# Designing a minibinder against a Bacteroidota methylated-DNA--protein-cysteine methyltransferase

Target methyltransferase: MESLLYTHLETEVGLLEIEASDEALTRVSFLFEDAPQKVSSTPLLEEAKSQFKAYFNSRLQSFDLPMEWSGTDFQKSVWQQLMDIPFGHTTSYGALAARLGDPKTVRAVGSANGKNPLAIIVPCHRVIGSAGQLVGYAGGLHRKKWLLQFEARQLSGQMSIF

Starting minibinder: MNTTKEEFRRIFELASKEMDKWMEENPGFSEEEFVKKAKELAKKHGAEPSLYASIASAVEPGSITDDDIDFILREVREKERQ

Backbone model:
Amino acid sequence: MESLLYTHLETEVGLLEIEASDEALTRVSFLFEDAPQKVSSTPLLEEAKSQFKAYFNSRLQSFDLPMEWSGTDFQKSVWQQLMDIPFGHTTSYGALAARLGDPKTVRAVGSANGKNPLAIIVPCHRVIGSAGQLVGYAGGLHRKKWLLQFEARQLSGQMSIF
Amino acid sequence: MNTTKEEFRRIFELASKEMDKWMEENPGFSEEEFVKKAKELAKKHGAEPSLYASIASAVEPGSITDDDIDFILREVREKERQ
């Protein structure tokens, strides 16, 4: 029987809840109206919190944390493709479907993208409409917009002479 | 802009159904062709031009929530005030 343990991180865009077993992260989500789970302090949860802090402080662009995904094989194939989208970059739902071998799966790809269990670390926020429009994000489109603008700002940091 | 949340959802659902039929009839479509067709369908169902890109993306991805629609309409209204 696997115990799930929790910690939290206040961020610019809300309270982030991090869920883990003894071995791996299992869920990262923004809390809206739900009461936070009881906090635990484990080496894994402290390391995860540290990396998310570094991400939000512009000191980390790629996470190195063990993850355990629960989902169908198709969902996992989508989430794996998301891991290849670099910090500050985006792709389209259609391009992602084509890379998975069938453009007709674009709707299923969008659904799988929206069911991503690990916000930010599996970067579903980096998938947008082919004309740059924001559609679909479990944390809400305002958070998706914020994350994209935040990441883009970091890559164009040499434009700080704005 | 006059479009309400209910009208956006109605247009999205109609465009989505017609897009499904079009994709079935046009296997091998490109992403560019998909986006162009989705915008045509939005226009056909009375969407304001400022919403074409949003409807095209909504037709492509999975489900869209009422909160997502509220966000989209707010963003468009803010741009129109400029």
């Amino acid at each position: 029987m696997e115990s799930l343990l929790y910690t939290h991180l206040e961020t610019e865009v809300g309270l982030l809840e991090i869920e883990a077993s003894d071995e791996a992260l299992t869920r990262v989500s923004f809390l809206f109206e739900d009461a936070p789970q009881k906090v635990s302090s484990t080496p894994l949860l402290e390391e995860a919190k540290s990396q998310f802090k570094a991400y939000f402080n512009s000191r980390l662009q790629s996470f190195d944390l063990p993850m355990e995904w629960s989902g169908t094989d198709f969902q996992k194939s989508v989430w794996q493709q998301l891991m290849d989208i670099p910090f500050g970059h985006t792709t389209s739902y259609g391009a992602l479907a084509a890379r998975l071998g069938d453009p007709k799966t674009v709707r299923a790809v969008g659904s799988a993208n929206g069911k991503n269990p690990l916000a930010i670390i599996v970067p579903c926020h980096r998938v947008i409409g082919s004309a740059g429009q924001l559609v679909g994000y479990a944390g809400g489109l305002h958070r998706k917009k914020w994350l994209l603008q935040f990441e883009a700002r970091q890559l164009s940091g040499q434009m700080s002479i704005f | 802009m006059n479009t309400t949340k209910e009208e956006f959802r109605r247009i999205f659902e109609l465009a989505s159904k017609e897009m499904d039929k079009w994709m079935e009839e046009n296997p091998g479509f490109s992403e560019e062709e998909f986006v162009k067709k989705a915008k045509e369908l939005a226009k056909k169902h009375g969407a304001e031009p400022s919403l074409y890109a949003s409807i095209a993306s909504a037709v492509e991805p999975g489900s869209i929530t009422d909160d997502d629609i509220d966000f989209i309409l707010r963003e468009v209204r803010e741009k129109e005030r400029q």

All structures, and all verdicts on whether a substitution strengthened, weakened or preserved binding, came from computation rather than measurement.

## Around target R107 and the binder's fourth helix

The first variant combined E60T, in binder helix 3, with I72M, in helix 4, and predicted affinity was about that of the starting design, which remained the baseline. E60 had only grazed target R107, whereas the shorter threonine rested against target Y93, and binder P61 gained contact with target G110. Methionine at 72 lay against target L141, as isoleucine had, trading one hydrophobic side chain for another.

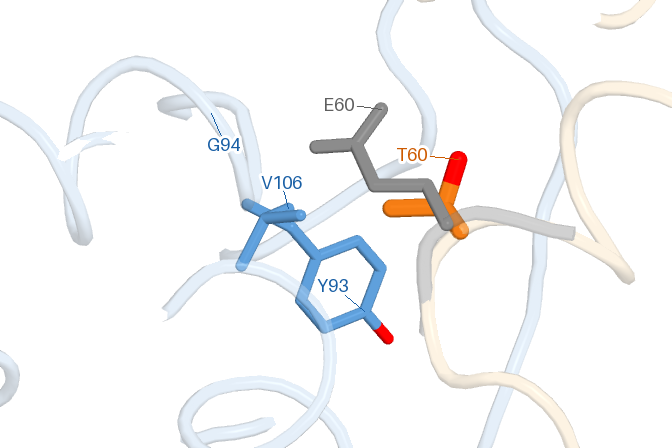
E60T near target Y93, G94 and V106, with the old side chain in gray, the new one in orange and target residues in blue. These views use one predicted model apiece and draw its polar contacts as dashes; only those that persist from model to model count as bonds in the text.

Pairing S16N, in helix 1, with E60Q also left predicted binding essentially unchanged. S16 had hydrogen-bonded to target R107 through both backbone and side chain, and asparagine kept only the side-chain interaction. Glutamine at 60 settled against the same arginine. Both new amides suit a polar neighbor, but the pair offered no net advantage and was not kept.

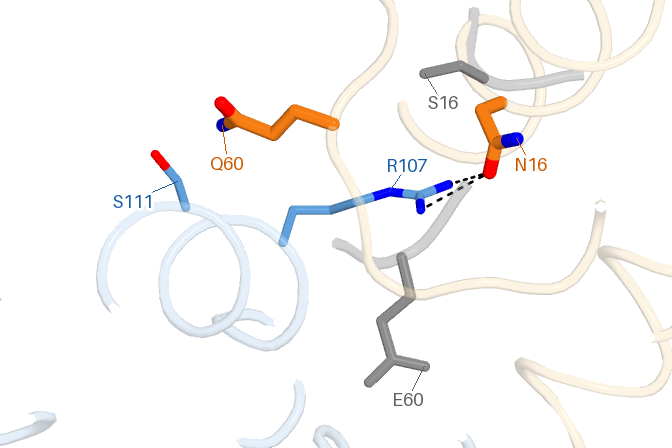
S16N and E60Q near target R107 and S111, with the old binder laid onto the new pose.

With F71I, in helix 4, the modelled interaction got weaker. The phenylalanine had lain against target L141, H142 and K145. The variant could not be placed reliably on the target, so its contacts were unknown, but a smaller, branched side chain plausibly covered less of that surface than a flat ring.

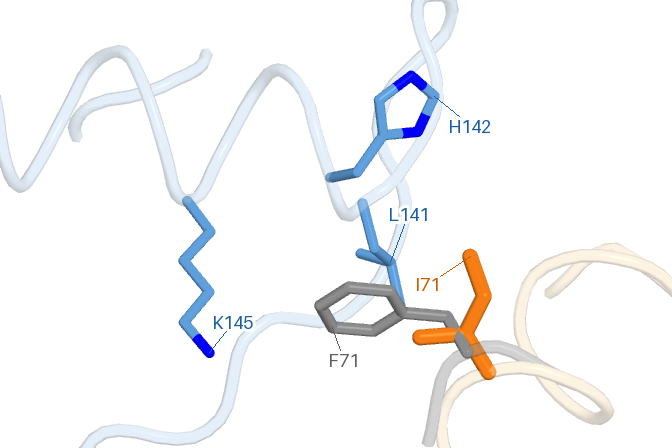
F71I beside target L141, H142 and K145.

E31T, in helix 2, together with F71W brought a predicted loss. E31 had hydrogen-bonded to target S92 and touched target G94 and S130. Threonine has less reach, while tryptophan needs more room than F71 occupied near target L141. No dependable model of the complex emerged, and either substitution, or both, could have been responsible.

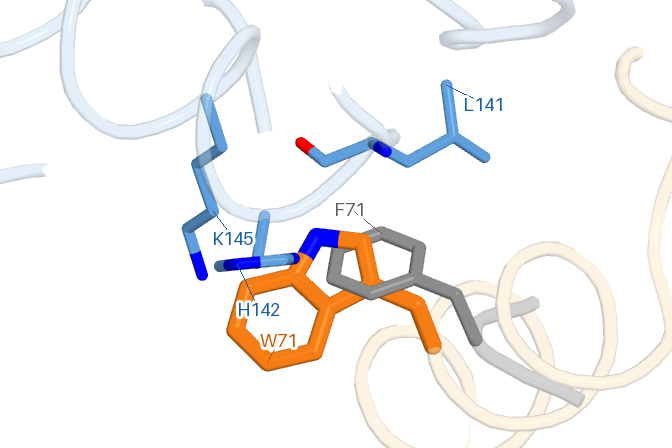
F71W beside target L141, H142 and K145.

E60V made no appreciable difference to predicted affinity. Valine nestled against target Y93 and V106, and its backbone hydrogen-bonded to target R107. Binder F29 and P61 also picked up target V106 and G110, respectively. These contacts looked favorable yet brought no gain, so the baseline stood: a richer set of contacts need not mean a better design.

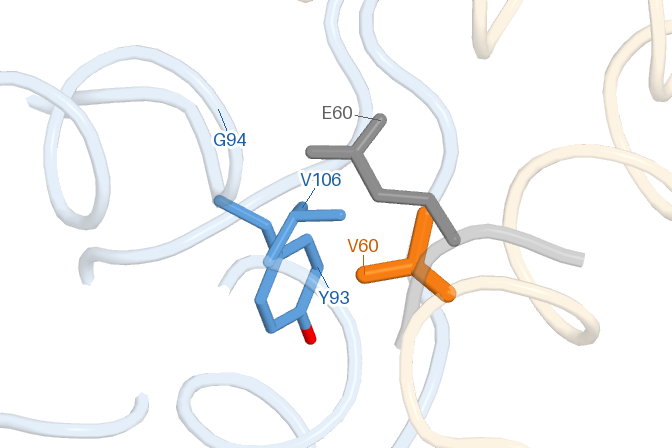
E60V near target Y93, G94 and V106.

## The target's S92 region and the loop from G129 to Y137

The E31N variant was predicted to bind more weakly. Its position on the target was uncertain, but this time the substitution at 31 stood alone. Asparagine can form hydrogen bonds, yet it is shorter than glutamate and uncharged, suggesting that reach, charge or both mattered for engaging target S92.

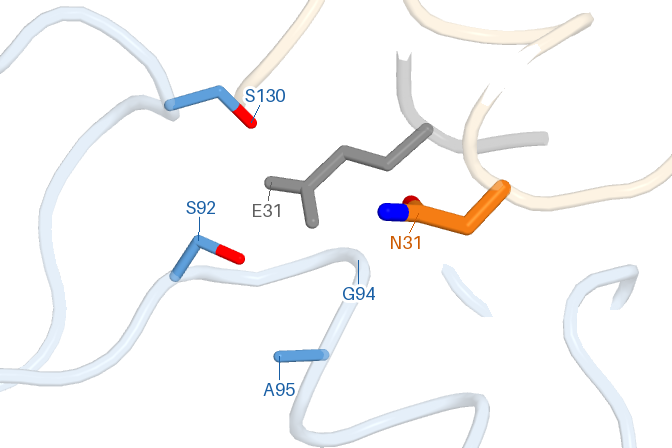
E31N near target S92, G94, A95 and S130.

A53P and S54V, neighbors in helix 3, together gave higher predicted affinity. Proline preserved the backbone hydrogen bond from position 53 to target Q133. Serine at 54 had merely brushed target Q133 and V135, whereas valine sat firmly against Q133. Binder V59 also gained contact with target Y93, although binder E75 stopped packing against target K145.

Valine may have covered the nonpolar stem of the glutamine better, and proline may have stiffened the local backbone, but their contributions could not be separated. Both were carried into the new baseline.

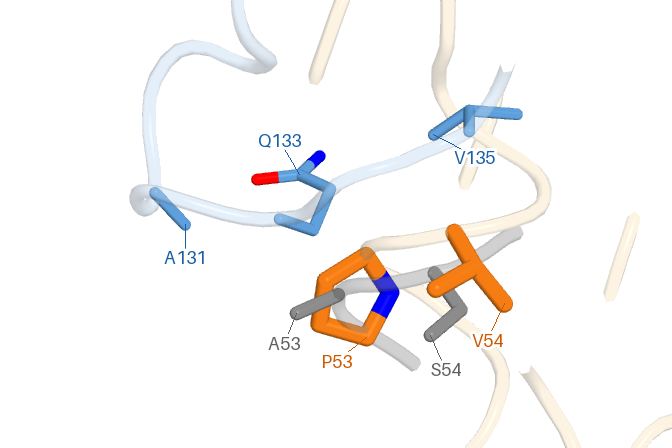
A53P and S54V near target A131, Q133 and V135.

Predicted binding held steady with V54I. The extra carbon let isoleucine touch target V135 as well as Q133. The site apparently accommodated either branched hydrophobic residue without rewarding the larger one, and valine stayed.

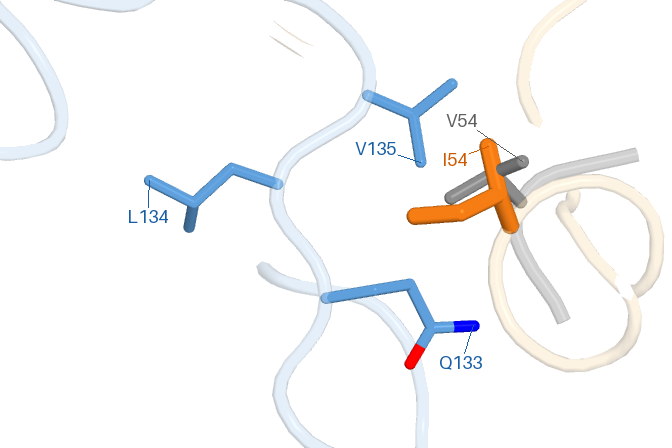
V54I near target Q133, L134 and V135.

Combining D20Q, in helix 1, with E31Y produced a large predicted loss. In the baseline, D20 formed a salt bridge with target R107, and E31 hydrogen-bonded to target S92 while touching G94. The variant removed both carboxylates: glutamine cannot form a salt bridge, and tyrosine puts a bulky ring in place of a flexible chain. With no trustworthy bound structure and two simultaneous substitutions, the loss could not be apportioned.

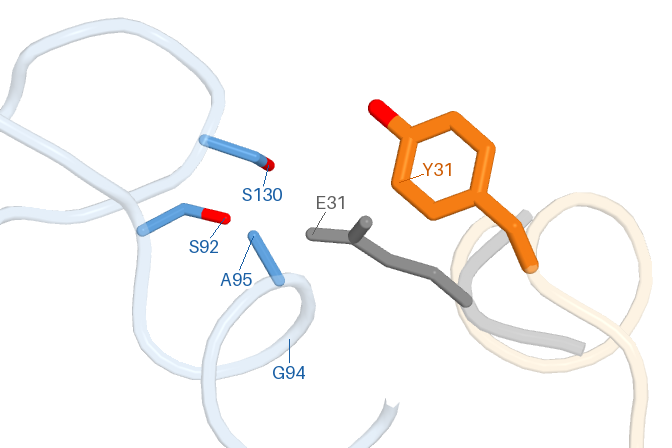
E31Y near target S92, G94, A95 and S130, with the variant laid onto the earlier design's pose.

D68E, in helix 4, made the modelled interaction much stronger and entered the baseline. Aspartate had hydrogen-bonded to the backbone of target L141. Glutamate, one methylene longer, bonded instead to the backbone of target G136 and Y137 while still lying against L141. Since the charge was the same, the likely advantage was reach: a carboxylate pairs well with exposed backbone NH groups only at a suitable distance and angle.

Contacts shifted elsewhere too. Binder E31 gained a hydrogen bond to target S130, binder V35 met that same serine, and binder M23 met target R107. Binder F34 and A58 left target V106, and P53 lost its hydrogen bond to target Q133. Some of the gain may therefore have reflected a resettling of the whole binder.

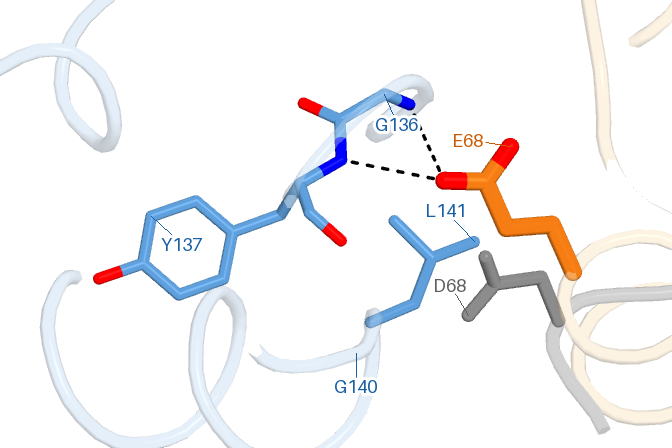
D68E near target G136, Y137, G140 and L141.

## Target K104 and the surface around G110

The variant carrying P27E, in the loop after helix 1, and K39R, in helix 2, matched the baseline in predicted affinity and was not retained. Proline had rested against target K104, and glutamate formed a salt bridge with it. Neither lysine nor arginine at 39 made lasting contact with the target. Exposed salt bridges often add little because water already stabilizes both charges, which may have applied here.

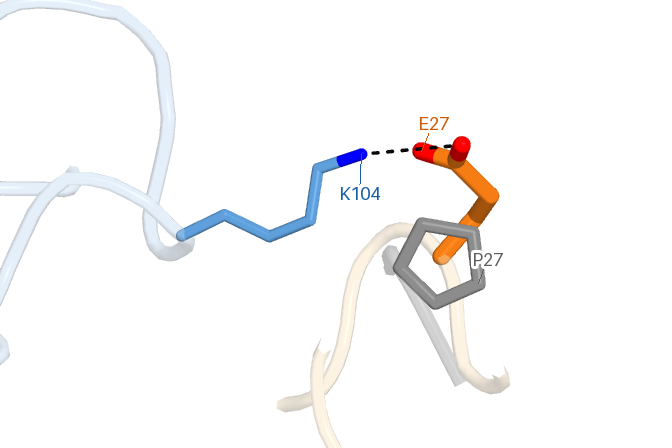
P27E beside target K104.

Predicted binding was stronger with P61Y, in helix 3. Proline had contacted target Y93 and V135. Tyrosine kept both, extended to target G110 and G136, and hydrogen-bonded to the backbone of G110. Glycines leave the backbone accessible, which probably suited a flat ring tipped with a hydroxyl.

Binder E60 also gained contact with target G129, and E75 again packed against target K145. Binder M23 lost contact with target R107, and hydrogen bonds from binder S57 to target Q133 and from binder E60 to target R107 disappeared. Y61 became part of the baseline.

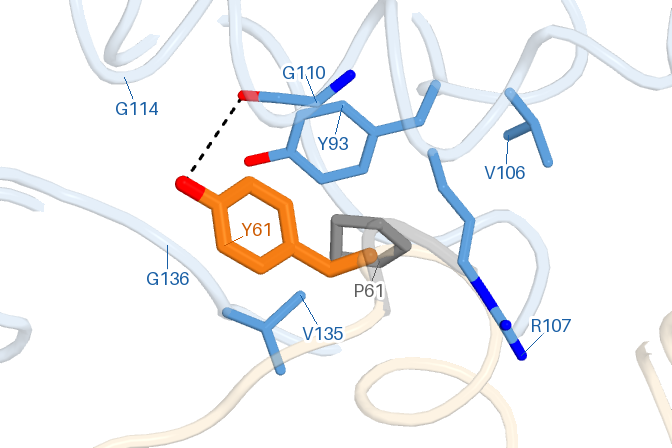
P61Y among target Y93, V106, R107, G110, G114, V135 and G136.

## Target L141 to K145, P103 and the Q133 loop

F71I, made on this baseline, lowered predicted affinity. Phenylalanine had spanned target L141 and H142, but isoleucine reached only L141. Contacts between binder V35 and target A131, and the packing of binder E75 on target K145, were also lost. Together with the earlier F71I result, this suggested that the ring's shape and reach mattered beyond hydrophobicity alone.

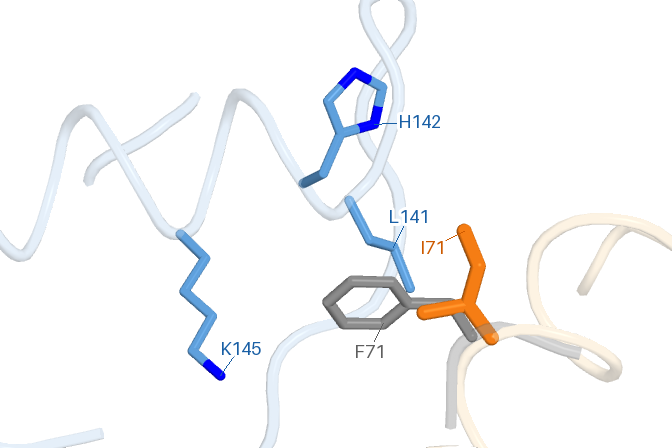
F71I beside target L141, H142 and K145.

F29L, in the loop before helix 2, and E75G, in helix 4, jointly weakened the modelled interaction. Phenylalanine had covered target P103 and K104, whereas leucine scarcely reached P103. Glycine gave up both the packing and the salt bridge with target K145, and it also tends to destabilize helices. Binder V35 lost target A131, while E68 regained a hydrogen bond to the backbone of target Y137. Each substitution removed contacts, so neither could be singled out.

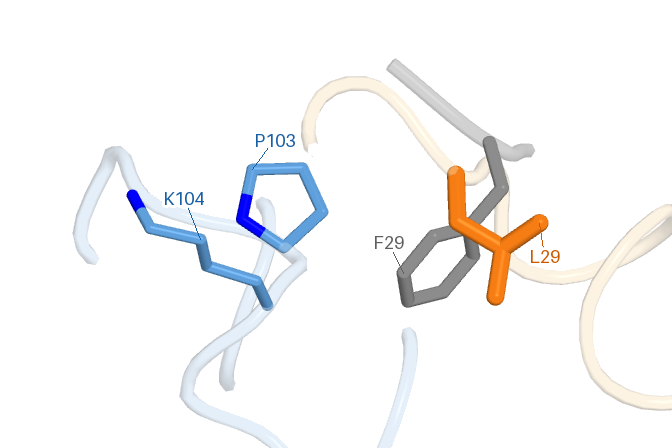
F29L beside target P103 and K104.

The S57L variant, altered in helix 3, was predicted to bind far more weakly. Serine had fitted against target Q133 and V135, and leucine added target Y93, G129 and L134. Binder E68 also bonded to the backbone of target Y137. However, binder E31 and V35 both lost touch with target S130, including the E31 hydrogen bond. The larger side chain probably acted as a wedge, making local contacts while displacing helix 2 from the target loop.

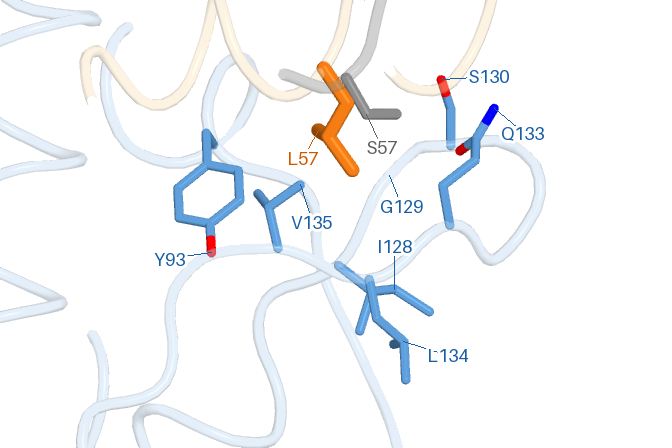
S57L among target Y93, I128, G129, S130, Q133, L134 and V135.

## What this target wants from a binder

The best design carried A53P, S54V, P61Y and D68E. Its complex was modelled with confidence, and it was predicted to bind far more tightly than the starting design.

Final minibinder: MNTTKEEFRRIFELASKEMDKWMEENPGFSEEEFVKKAKELAKKHGAEPSLYPVIASAVEYGSITDDEIDFILREVREKERQ

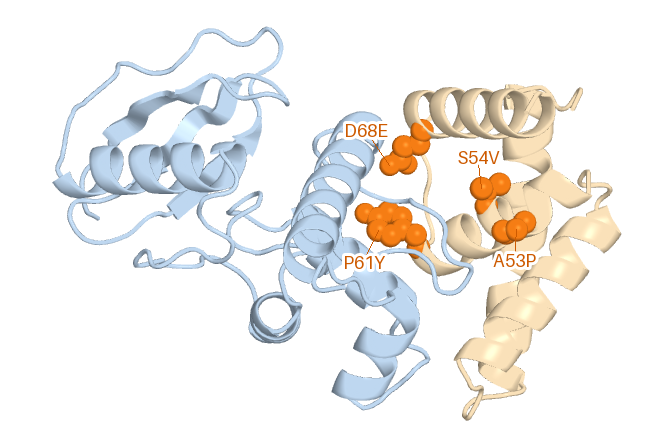
The whole final complex, with the target in pale blue, the binder in pale orange and side chains that differ from the start as orange spheres.

The predictions favor a binder that engages the target's G129 to Y137 loop with well-sized side chains. Glutamate at binder position 68 reaches the G136 backbone, and tyrosine at 61 spans target Y93, V135 and the glycines nearby. Proline at 53 with valine or isoleucine at 54 covers target Q133, while 57 appears to need something small, such as serine.

They also favor glutamate at 31 for target S92 and S130, and phenylalanine at 71 for target L141 and H142. Binder D20, F29 and E75, facing target R107, P103 and K145 respectively, seem worth keeping, although each was changed only alongside another residue. Position 60 tolerated several side chains in the starting design, but E60 made extensive contacts in the final one, so that freedom may not carry over.

The substitutions to avoid, on these predictions, are added bulk at 57, a shorter neutral residue at 31 and loss of the ring at 71. Extra contacts alone are a poor guide, especially when they come at the expense of those elsewhere in the interface.